# Side-chain changes in a minibinder against a DUF721 domain-containing protein

The target is a DUF721 domain-containing protein from Phycisphaerae bacterium.

Target sequence: MDDNTSKIERLQNWRAWKKPNLRVDQVMNSFCRSLKKSSKQLVQVQDAWLELIPNQLSTVSMPIALRNGTVEVIVDGAPTAYQVNRLIRAGLLRELQQRCSGSLQKIKVRVE

Starting binder, 81 residues: MEVAEKILRNLRLMARYHPENAEEMEELIREFEEVVKENGDDEEEFIKFIDKAIEKYPELKEHLEFAKRLLRKEFKKEKNQ

This is the structural model for those sequences.
Amino acid sequence: MDDNTSKIERLQNWRAWKKPNLRVDQVMNSFCRSLKKSSKQLVQVQDAWLELIPNQLSTVSMPIALRNGTVEVIVDGAPTAYQVNRLIRAGLLRELQQRCSGSLQKIKVRVE
Amino acid sequence: MEVAEKILRNLRLMARYHPENAEEMEELIREFEEVVKENGDDEEEFIKFIDKAIEKYPELKEHLEFAKRLLRKEFKKEKNQ
């Protein structure tokens, strides 16, 4: 599903969408908006993470990057990774997708 | 002191993730420990510390902002208990 198209439709007043003189400006604004959207999306994922993750894991796990629909999460050790992976299999990705405006497809867990 | 321990765990994880800044992170952790010793679990003092750390190391801003959000969430839980 094209999430960018859905956002355009939500932000679009269908009258405002018919301003063709902004086509070049639309490309430049879309690029700038995409950069800001990526930073905002990581913050949304981080906030959702803190809401969803059990308290014992929230201090030892951290989403650190969002790239190509993959959120990368660092954890303090293998026991934490095991517990986070269990939560992922139990539906954590779906819960994140419901709370975040980006296209999330995968959670990658890395032990640091 | 329970909130402080949770924040320290997050800062130590951040230090391990940023090996290029390991010395700076270890110094921040020691400074935070001094803030905890002087103030206990004090949300305003912890936020002031994190904000100063962001100014000192802007390259760590995204992760230190996460620590600040974690801190606020943990103090909010204390108020509700």

All structures and changes in binding described here are computed, not measured.

## Helix 4 and the binder's outer surface

The first trial applies R69->I and E74->R to the starting binder, and the predicted interface is likely worse. Binder R69 originally forms a salt bridge with target D47, hydrogen-bonds to target Q46 and rests on target V43, while binder E74 only grazes target N55 and S58. Isoleucine cannot supply those polar bonds, which may matter, but the variant has no reliable pose to inspect.

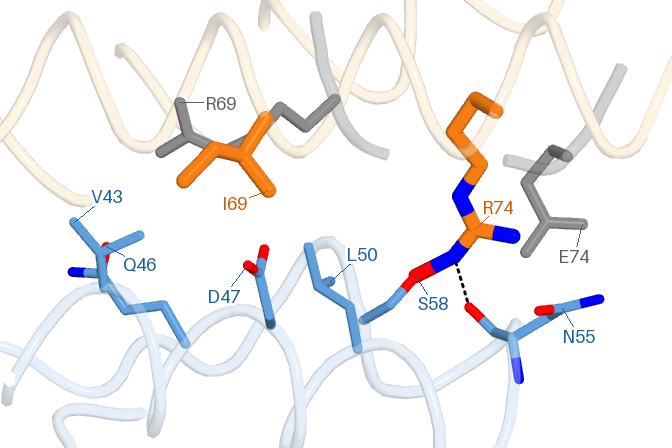
R69->I and E74->R near target Q46, D47, N55 and S58, with old side chains gray, new ones orange and target residues blue. Only one of the repeated predictions is pictured each time, with dashes for its possible hydrogen bonds; the text goes by what most predictions agree on, which may be fewer bonds.

With E20->R and E55->R applied, binding is presumably enhanced, and this variant becomes the current lead. Neither position, in a loop and helix 3 respectively, touches the target steadily before or after. The net charge becomes more positive, but the contacts do not explain the gain.

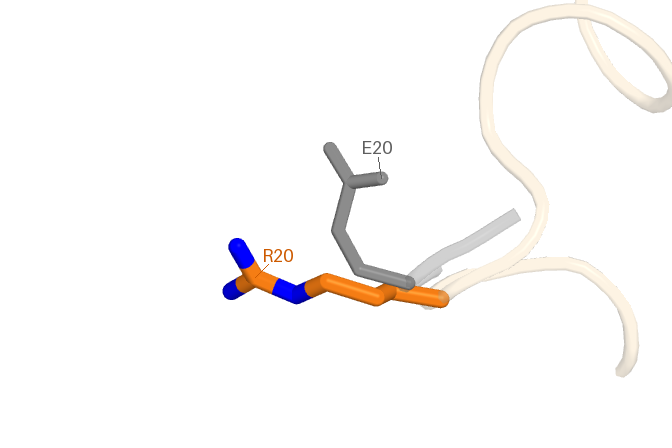
E20->R, with no target residue close enough to draw.

K6->R with I54->M produces looser predicted binding than the current lead and is dropped. Lysine and arginine at position 6 of helix 1 both lie against target T59, and position 54 of helix 3 stays off the interface. Binder L70 even gains contact with target S58, so the loss has no evident cause.

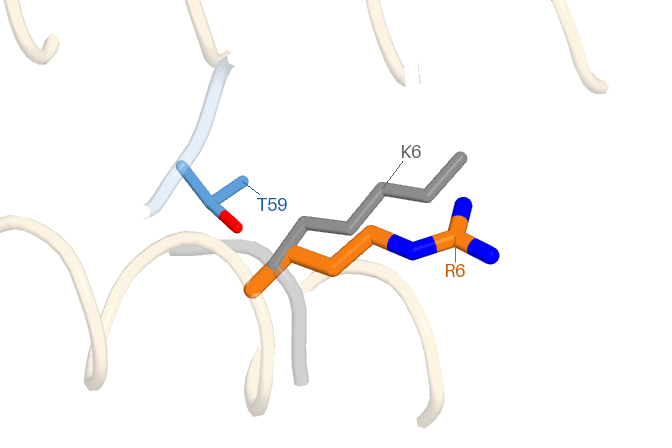
K6->R beside target T59.

The predicted interface for N39->H with E62->V is likely better than that of the current lead, and both changes are kept. Position 39, in helix 2, makes no steady target contact. In helix 4, glutamate barely reaches target L42, whereas valine packs against it, plausibly a better match for a nonpolar leucine. Binder M14 also meets target M62, although binder R16 and Y17 each lose a packing contact.

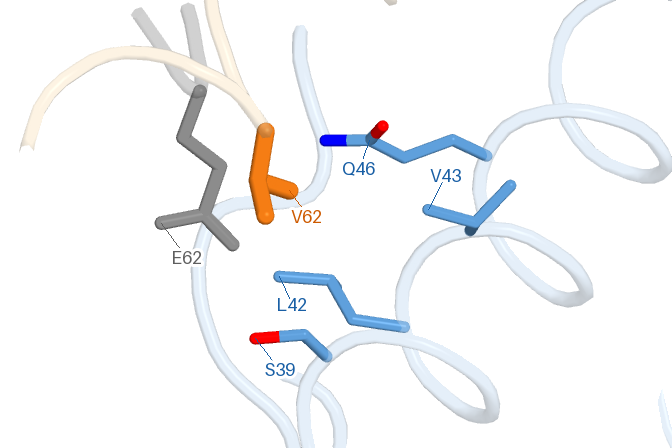
E62->V near target S39, L42, V43 and Q46.

## Around target T59 and M62

With N10->H and A67->S applied, binding is presumably strengthened, and the pair joins the current lead. Asparagine at position 10 of helix 1 only skims target T59 and M62, while the larger histidine ring settles on that methionine. Position 67 has no steady contact in either form. Binder R9 gains target V60, and binder E74 now hydrogen-bonds to target S58 and touches T59, so the benefit may be distributed.

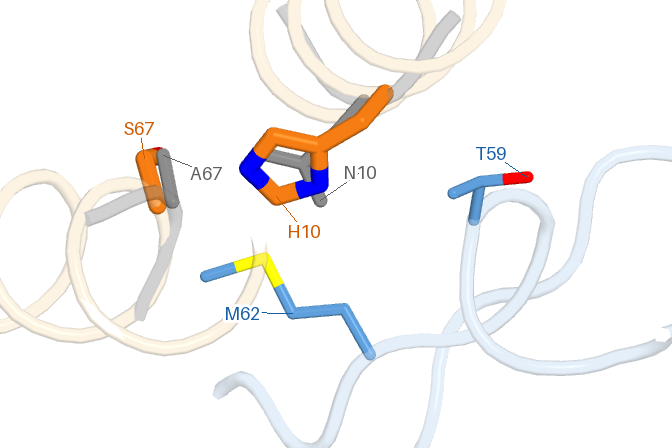
N10->H and A67->S with target T59 and M62.

H10->V with H63->T produces much looser predicted binding and is discarded. Valine touches target T59 instead of M62. In helix 4, threonine keeps histidine's contact with target M62 but loses both the packing on target I64 and the hydrogen bond to its backbone. These short, branched side chains may lack the necessary reach, though their effects cannot be separated.

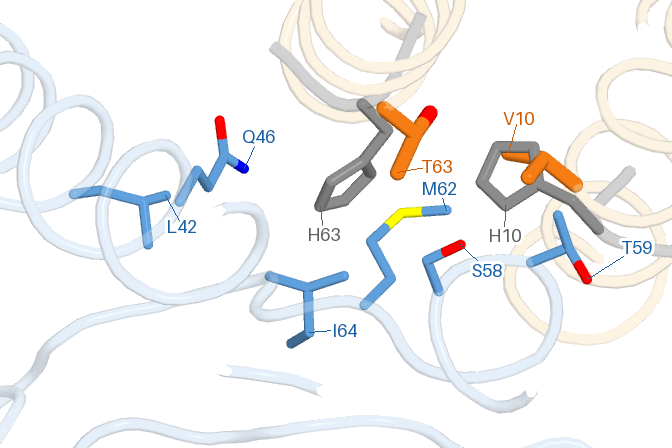
H63->T and H10->V near target T59, M62 and I64.

The modelled interface for D51->Q, H63->N and E74->Q likely improves on the current lead, and all three are carried forward. Position 51 stays clear of the target. Binder N63 retains target M62 and trades its I64 contacts for a hydrogen bond to target Q46, which binder R69 releases. Binder Q74 keeps target S58 and T59 and adds a hydrogen bond to target N55. Amides both donate and accept hydrogen bonds, which may suit these neutral polar partners. Binder Y17 also gains a hydrogen bond to target E72.

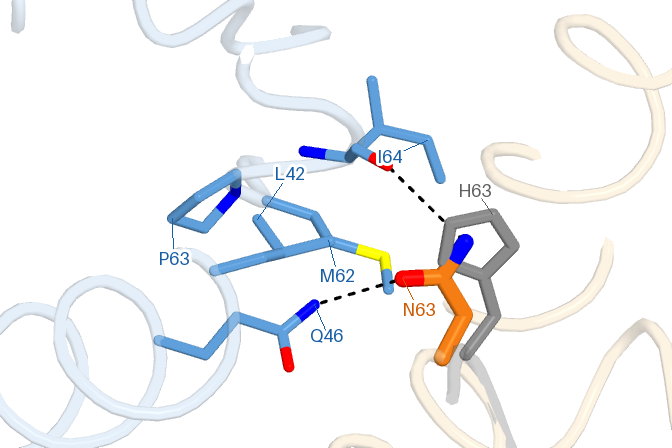
H63->N among target Q46, M62, P63 and I64.

With K6->R and P58->N applied, binding is presumably reduced, and the current lead stands. Arginine again preserves the contact with target T59, and loop position 58 has no steady partner. Both variants carrying this arginine fare worse, which casts suspicion on it without isolating it or revealing a mechanism.

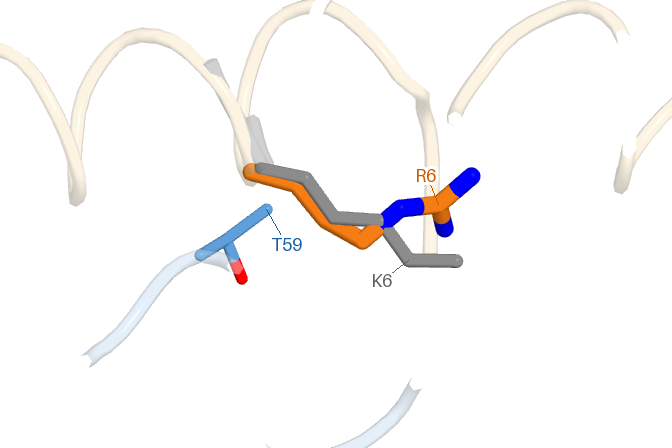
K6->R next to target T59.

## Helix 4 along the target's helices

F66->H with R69->K produces about the same predicted binding, leaving the current lead in place. Histidine preserves phenylalanine's packing on target Q46, L50 and M62, losing only P63, and lysine maintains the salt bridge to target D47. A flat ring and a positive charge appear to be enough here.

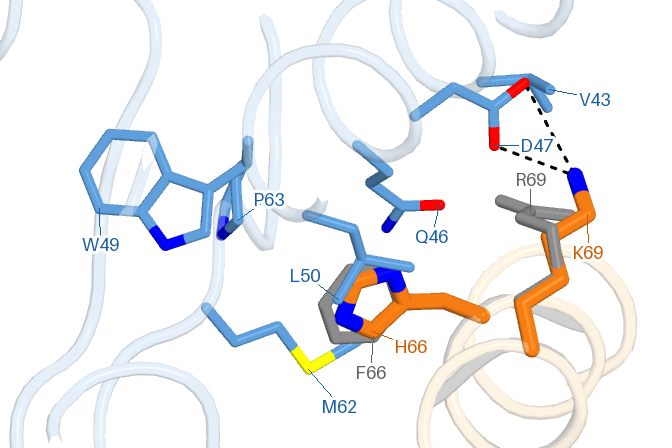
F66->H and R69->K near target Q46, D47, L50, M62 and P63.

The predicted interface for V62->I with F66->Y is likely equal to that of the current lead, and neither is adopted. Isoleucine adds target S39 to valine's contact with target L42, and tyrosine covers the same residues as phenylalanine. Both sites seem to accommodate slightly larger relatives.

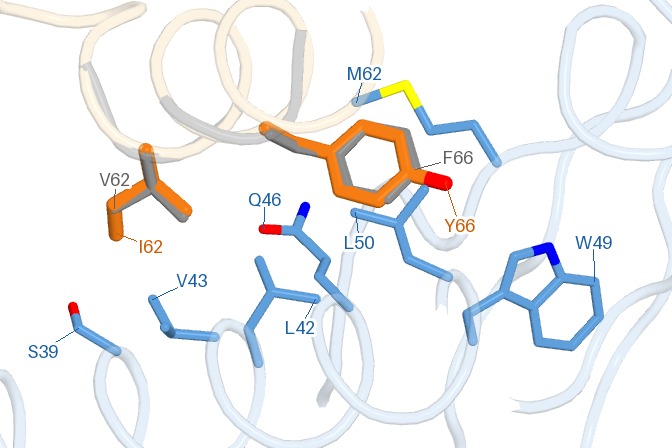
F66->Y and V62->I near target S39, L42, Q46, L50 and M62.

With N63->M and Q74->N applied, binding is presumably weakened, so the pair is dropped. Methionine packs on target M62 and I64 but cannot retain asparagine's hydrogen bond to target Q46. At position 74, asparagine is one methylene shorter than glutamine, loses the bonds to target N55 and S58, and only brushes T59. Lost polar contacts are a plausible cause, although binder V62 also leaves target L42.

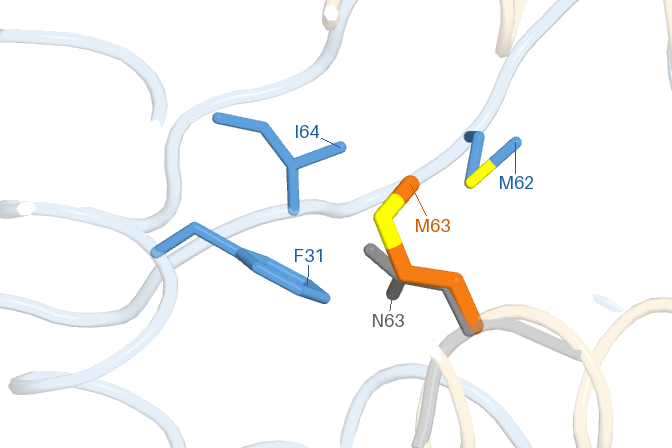
N63->M near target F31, M62 and I64, with the old binder laid onto the new pose.

## Helix 1, the target's strands and the binder scaffold

V3->P, F46->L and I47->A together produce roughly equivalent predicted binding and are not retained. None of these positions, in helices 1 and 3, contacts the target steadily. Binder R9 and H10 gain contacts with target T59, and binder Y17 with target E112, without apparent benefit.

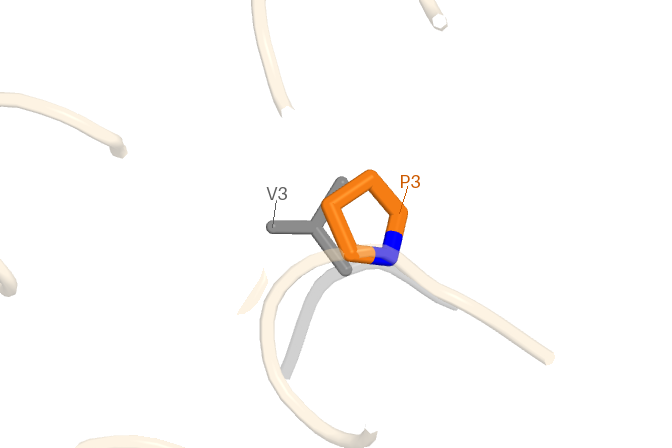
V3->P, with no target residue near enough to draw.

The predicted interface for E2->T, M14->F and F46->L is likely better, making this variant the current lead. Positions 2 and 46 remain off the interface. Methionine at position 14 touches target M62, whereas phenylalanine spans target M62 and I64, a nonpolar surface suited to a broad ring. F46->L and the accompanying gains at target T59 and E112 also appear in the preceding neutral trial, so the new ring is a plausible, though unisolated, contributor.

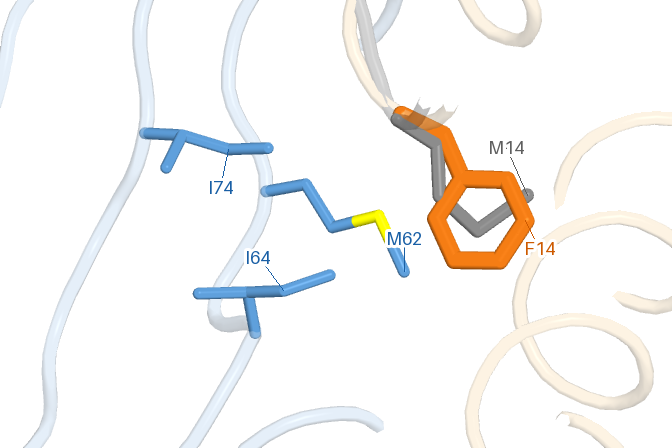
M14->F near target M62, I64 and I74.

With L13->F and R69->Q applied, binding is presumably reduced, and neither is kept. Phenylalanine retains leucine's contacts with target V60, S61, I74 and V75 and adds D76, while neighbouring helix 1 residues lose contacts. Glutamine gives up the salt bridge and barely reaches target D47 and L50. Either the added bulk or the missing charge could be responsible.

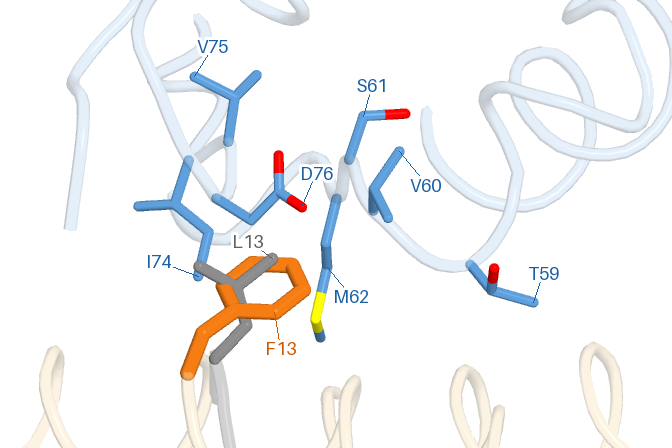
L13->F among target V60, S61, I74, V75 and D76.

R9->W with Y17->L produces far looser predicted binding and is set aside. Tryptophan keeps target V60 and reaches V75 and D76, but loses arginine's hydrogen bond to target T59, and binder L13 loses target V60 and V75. Leucine at position 17 retains only target I64, giving up tyrosine's packing on target I74 and E112 and its hydrogen bond to E72. Both changes remove polar groups that these sites may favor.

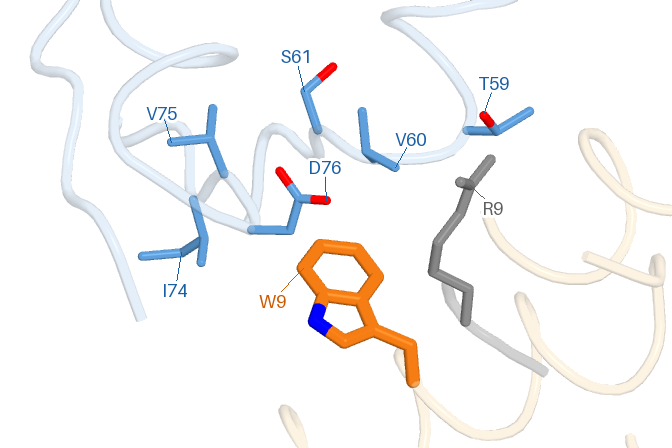
R9->W near target T59, V60, V75 and D76.

The predicted interface for R16->K with Y17->D likely matches that of the current lead, which is retained. Lysine still rests on target E112 but loses arginine's hydrogen bond to its backbone. Aspartate keeps target I64 and I74, loses the bond to E72 and forms a salt bridge with target R110, although it sits near the like-charged E112. The new ion pair may offset the losses, so a ring appears dispensable here.

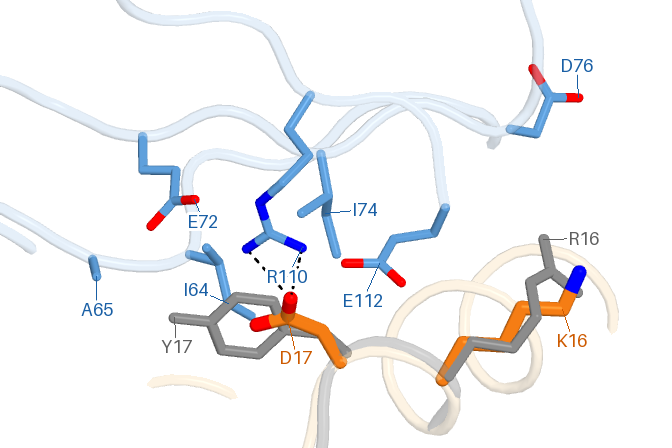
Y17->D and R16->K near target I64, E72, I74, R110 and E112.

## Contacts across both binding helices

With R16->L and L70->K applied, binding is presumably much reduced, and the variant is dropped. In the current lead, binder R16 hydrogen-bonds to the backbone of target E112, and binder L70 packs against target L50, S58 and T59. Leucine cannot make that side-chain bond, and lysine may bury a charge, but no dependable pose emerges to confirm either explanation.

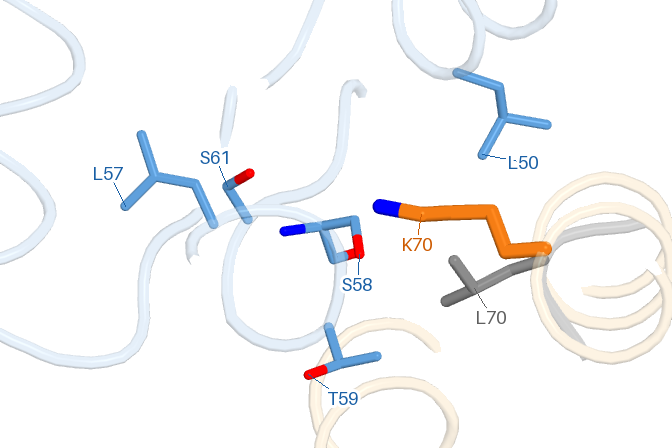
L70->K near target L50, S58 and T59, with the variant laid onto the earlier design's pose.

H18->Y with F66->R produces far weaker predicted binding and is not adopted. Loop residue H18 originally just grazes target I64, whereas binder F66 packs on target Q46, L50 and M62. The variant's placement is uncertain, but a flexible, charged arginine probably suits this largely nonpolar patch less well than the rings tolerated earlier.

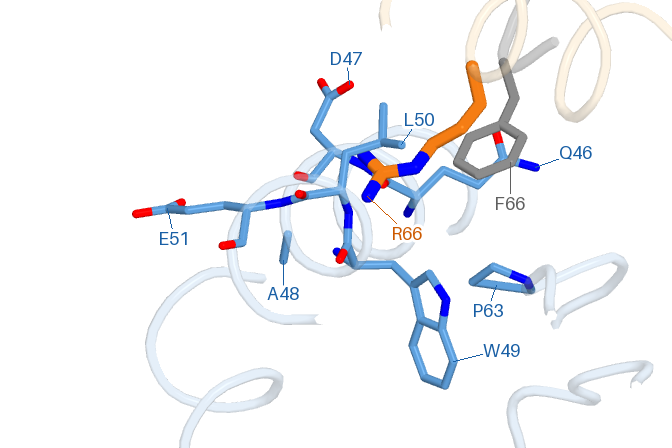
F66->R near target Q46, L50 and P63, with the variant laid onto the earlier design's pose.

The predicted interface for Y17->W, F66->D and K77->Q is likely much worse, and the current lead stands. The changes enlarge the ring facing target I64, I74 and E72, put a charge beside target L50 and M62, and replace a lysine hydrogen-bonded to target N55. With no reliable pose, the cause is unresolved, though the loss again accompanies a charge at position 66.

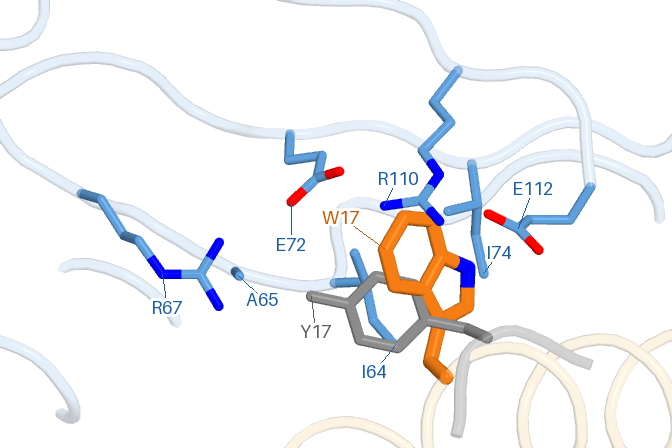
Y17->W near target I64, E72, I74 and R110, with the variant laid onto the earlier design's pose.

## The resulting interface

The best design overall is the lead established by E2->T, M14->F and F46->L, with the earlier retained changes. Its interface is confidently modelled, and its predicted binding is far better than that of the starting binder.

Final sequence: MTVAEKILRHLRLFARYHPRNAEEMEELIREFEEVVKEHGDDEEELIKFIQKAIRKYPELKVNLEFSKRLLRKQFKKEKNQ

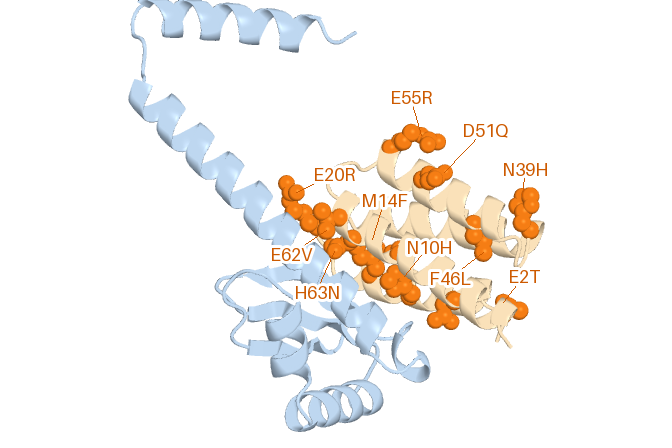
The final complex, with the target pale blue, the binder pale orange and side chains that differ from the start as orange spheres.

The predictions favor nonpolar packing bordered by polar contacts, supplied by helices 1 and 4. On helix 1, binder L13 covers target V60, I74 and V75, while rings at positions 10 and 14 flank target M62. Binder R9 hydrogen-bonds to target T59, position 16 suits arginine or lysine by target E112, and position 17 accepts a side chain able to engage target E72 or R110.

On helix 4, the favored residues are valine or isoleucine at 62 against target L42, an aromatic ring at 66 and leucine at 70 against target L50, and a positive charge at 69 opposite target D47. Binder N63 bonds to target Q46 and, in the final model, to the I64 backbone. Binder Q74 reaches target N55 and S58, while binder K73 and K77 bond to the target's L50 backbone and N55, respectively.

The predictions discourage charges at 66 or 70, loss of the charge at 69, shorter side chains at 10 or 74, nonpolar replacements at 16, 17 or 63, bulky rings at 9 or 13, and arginine at 6. Because every trial combines changes, each of these preferences remains an inference.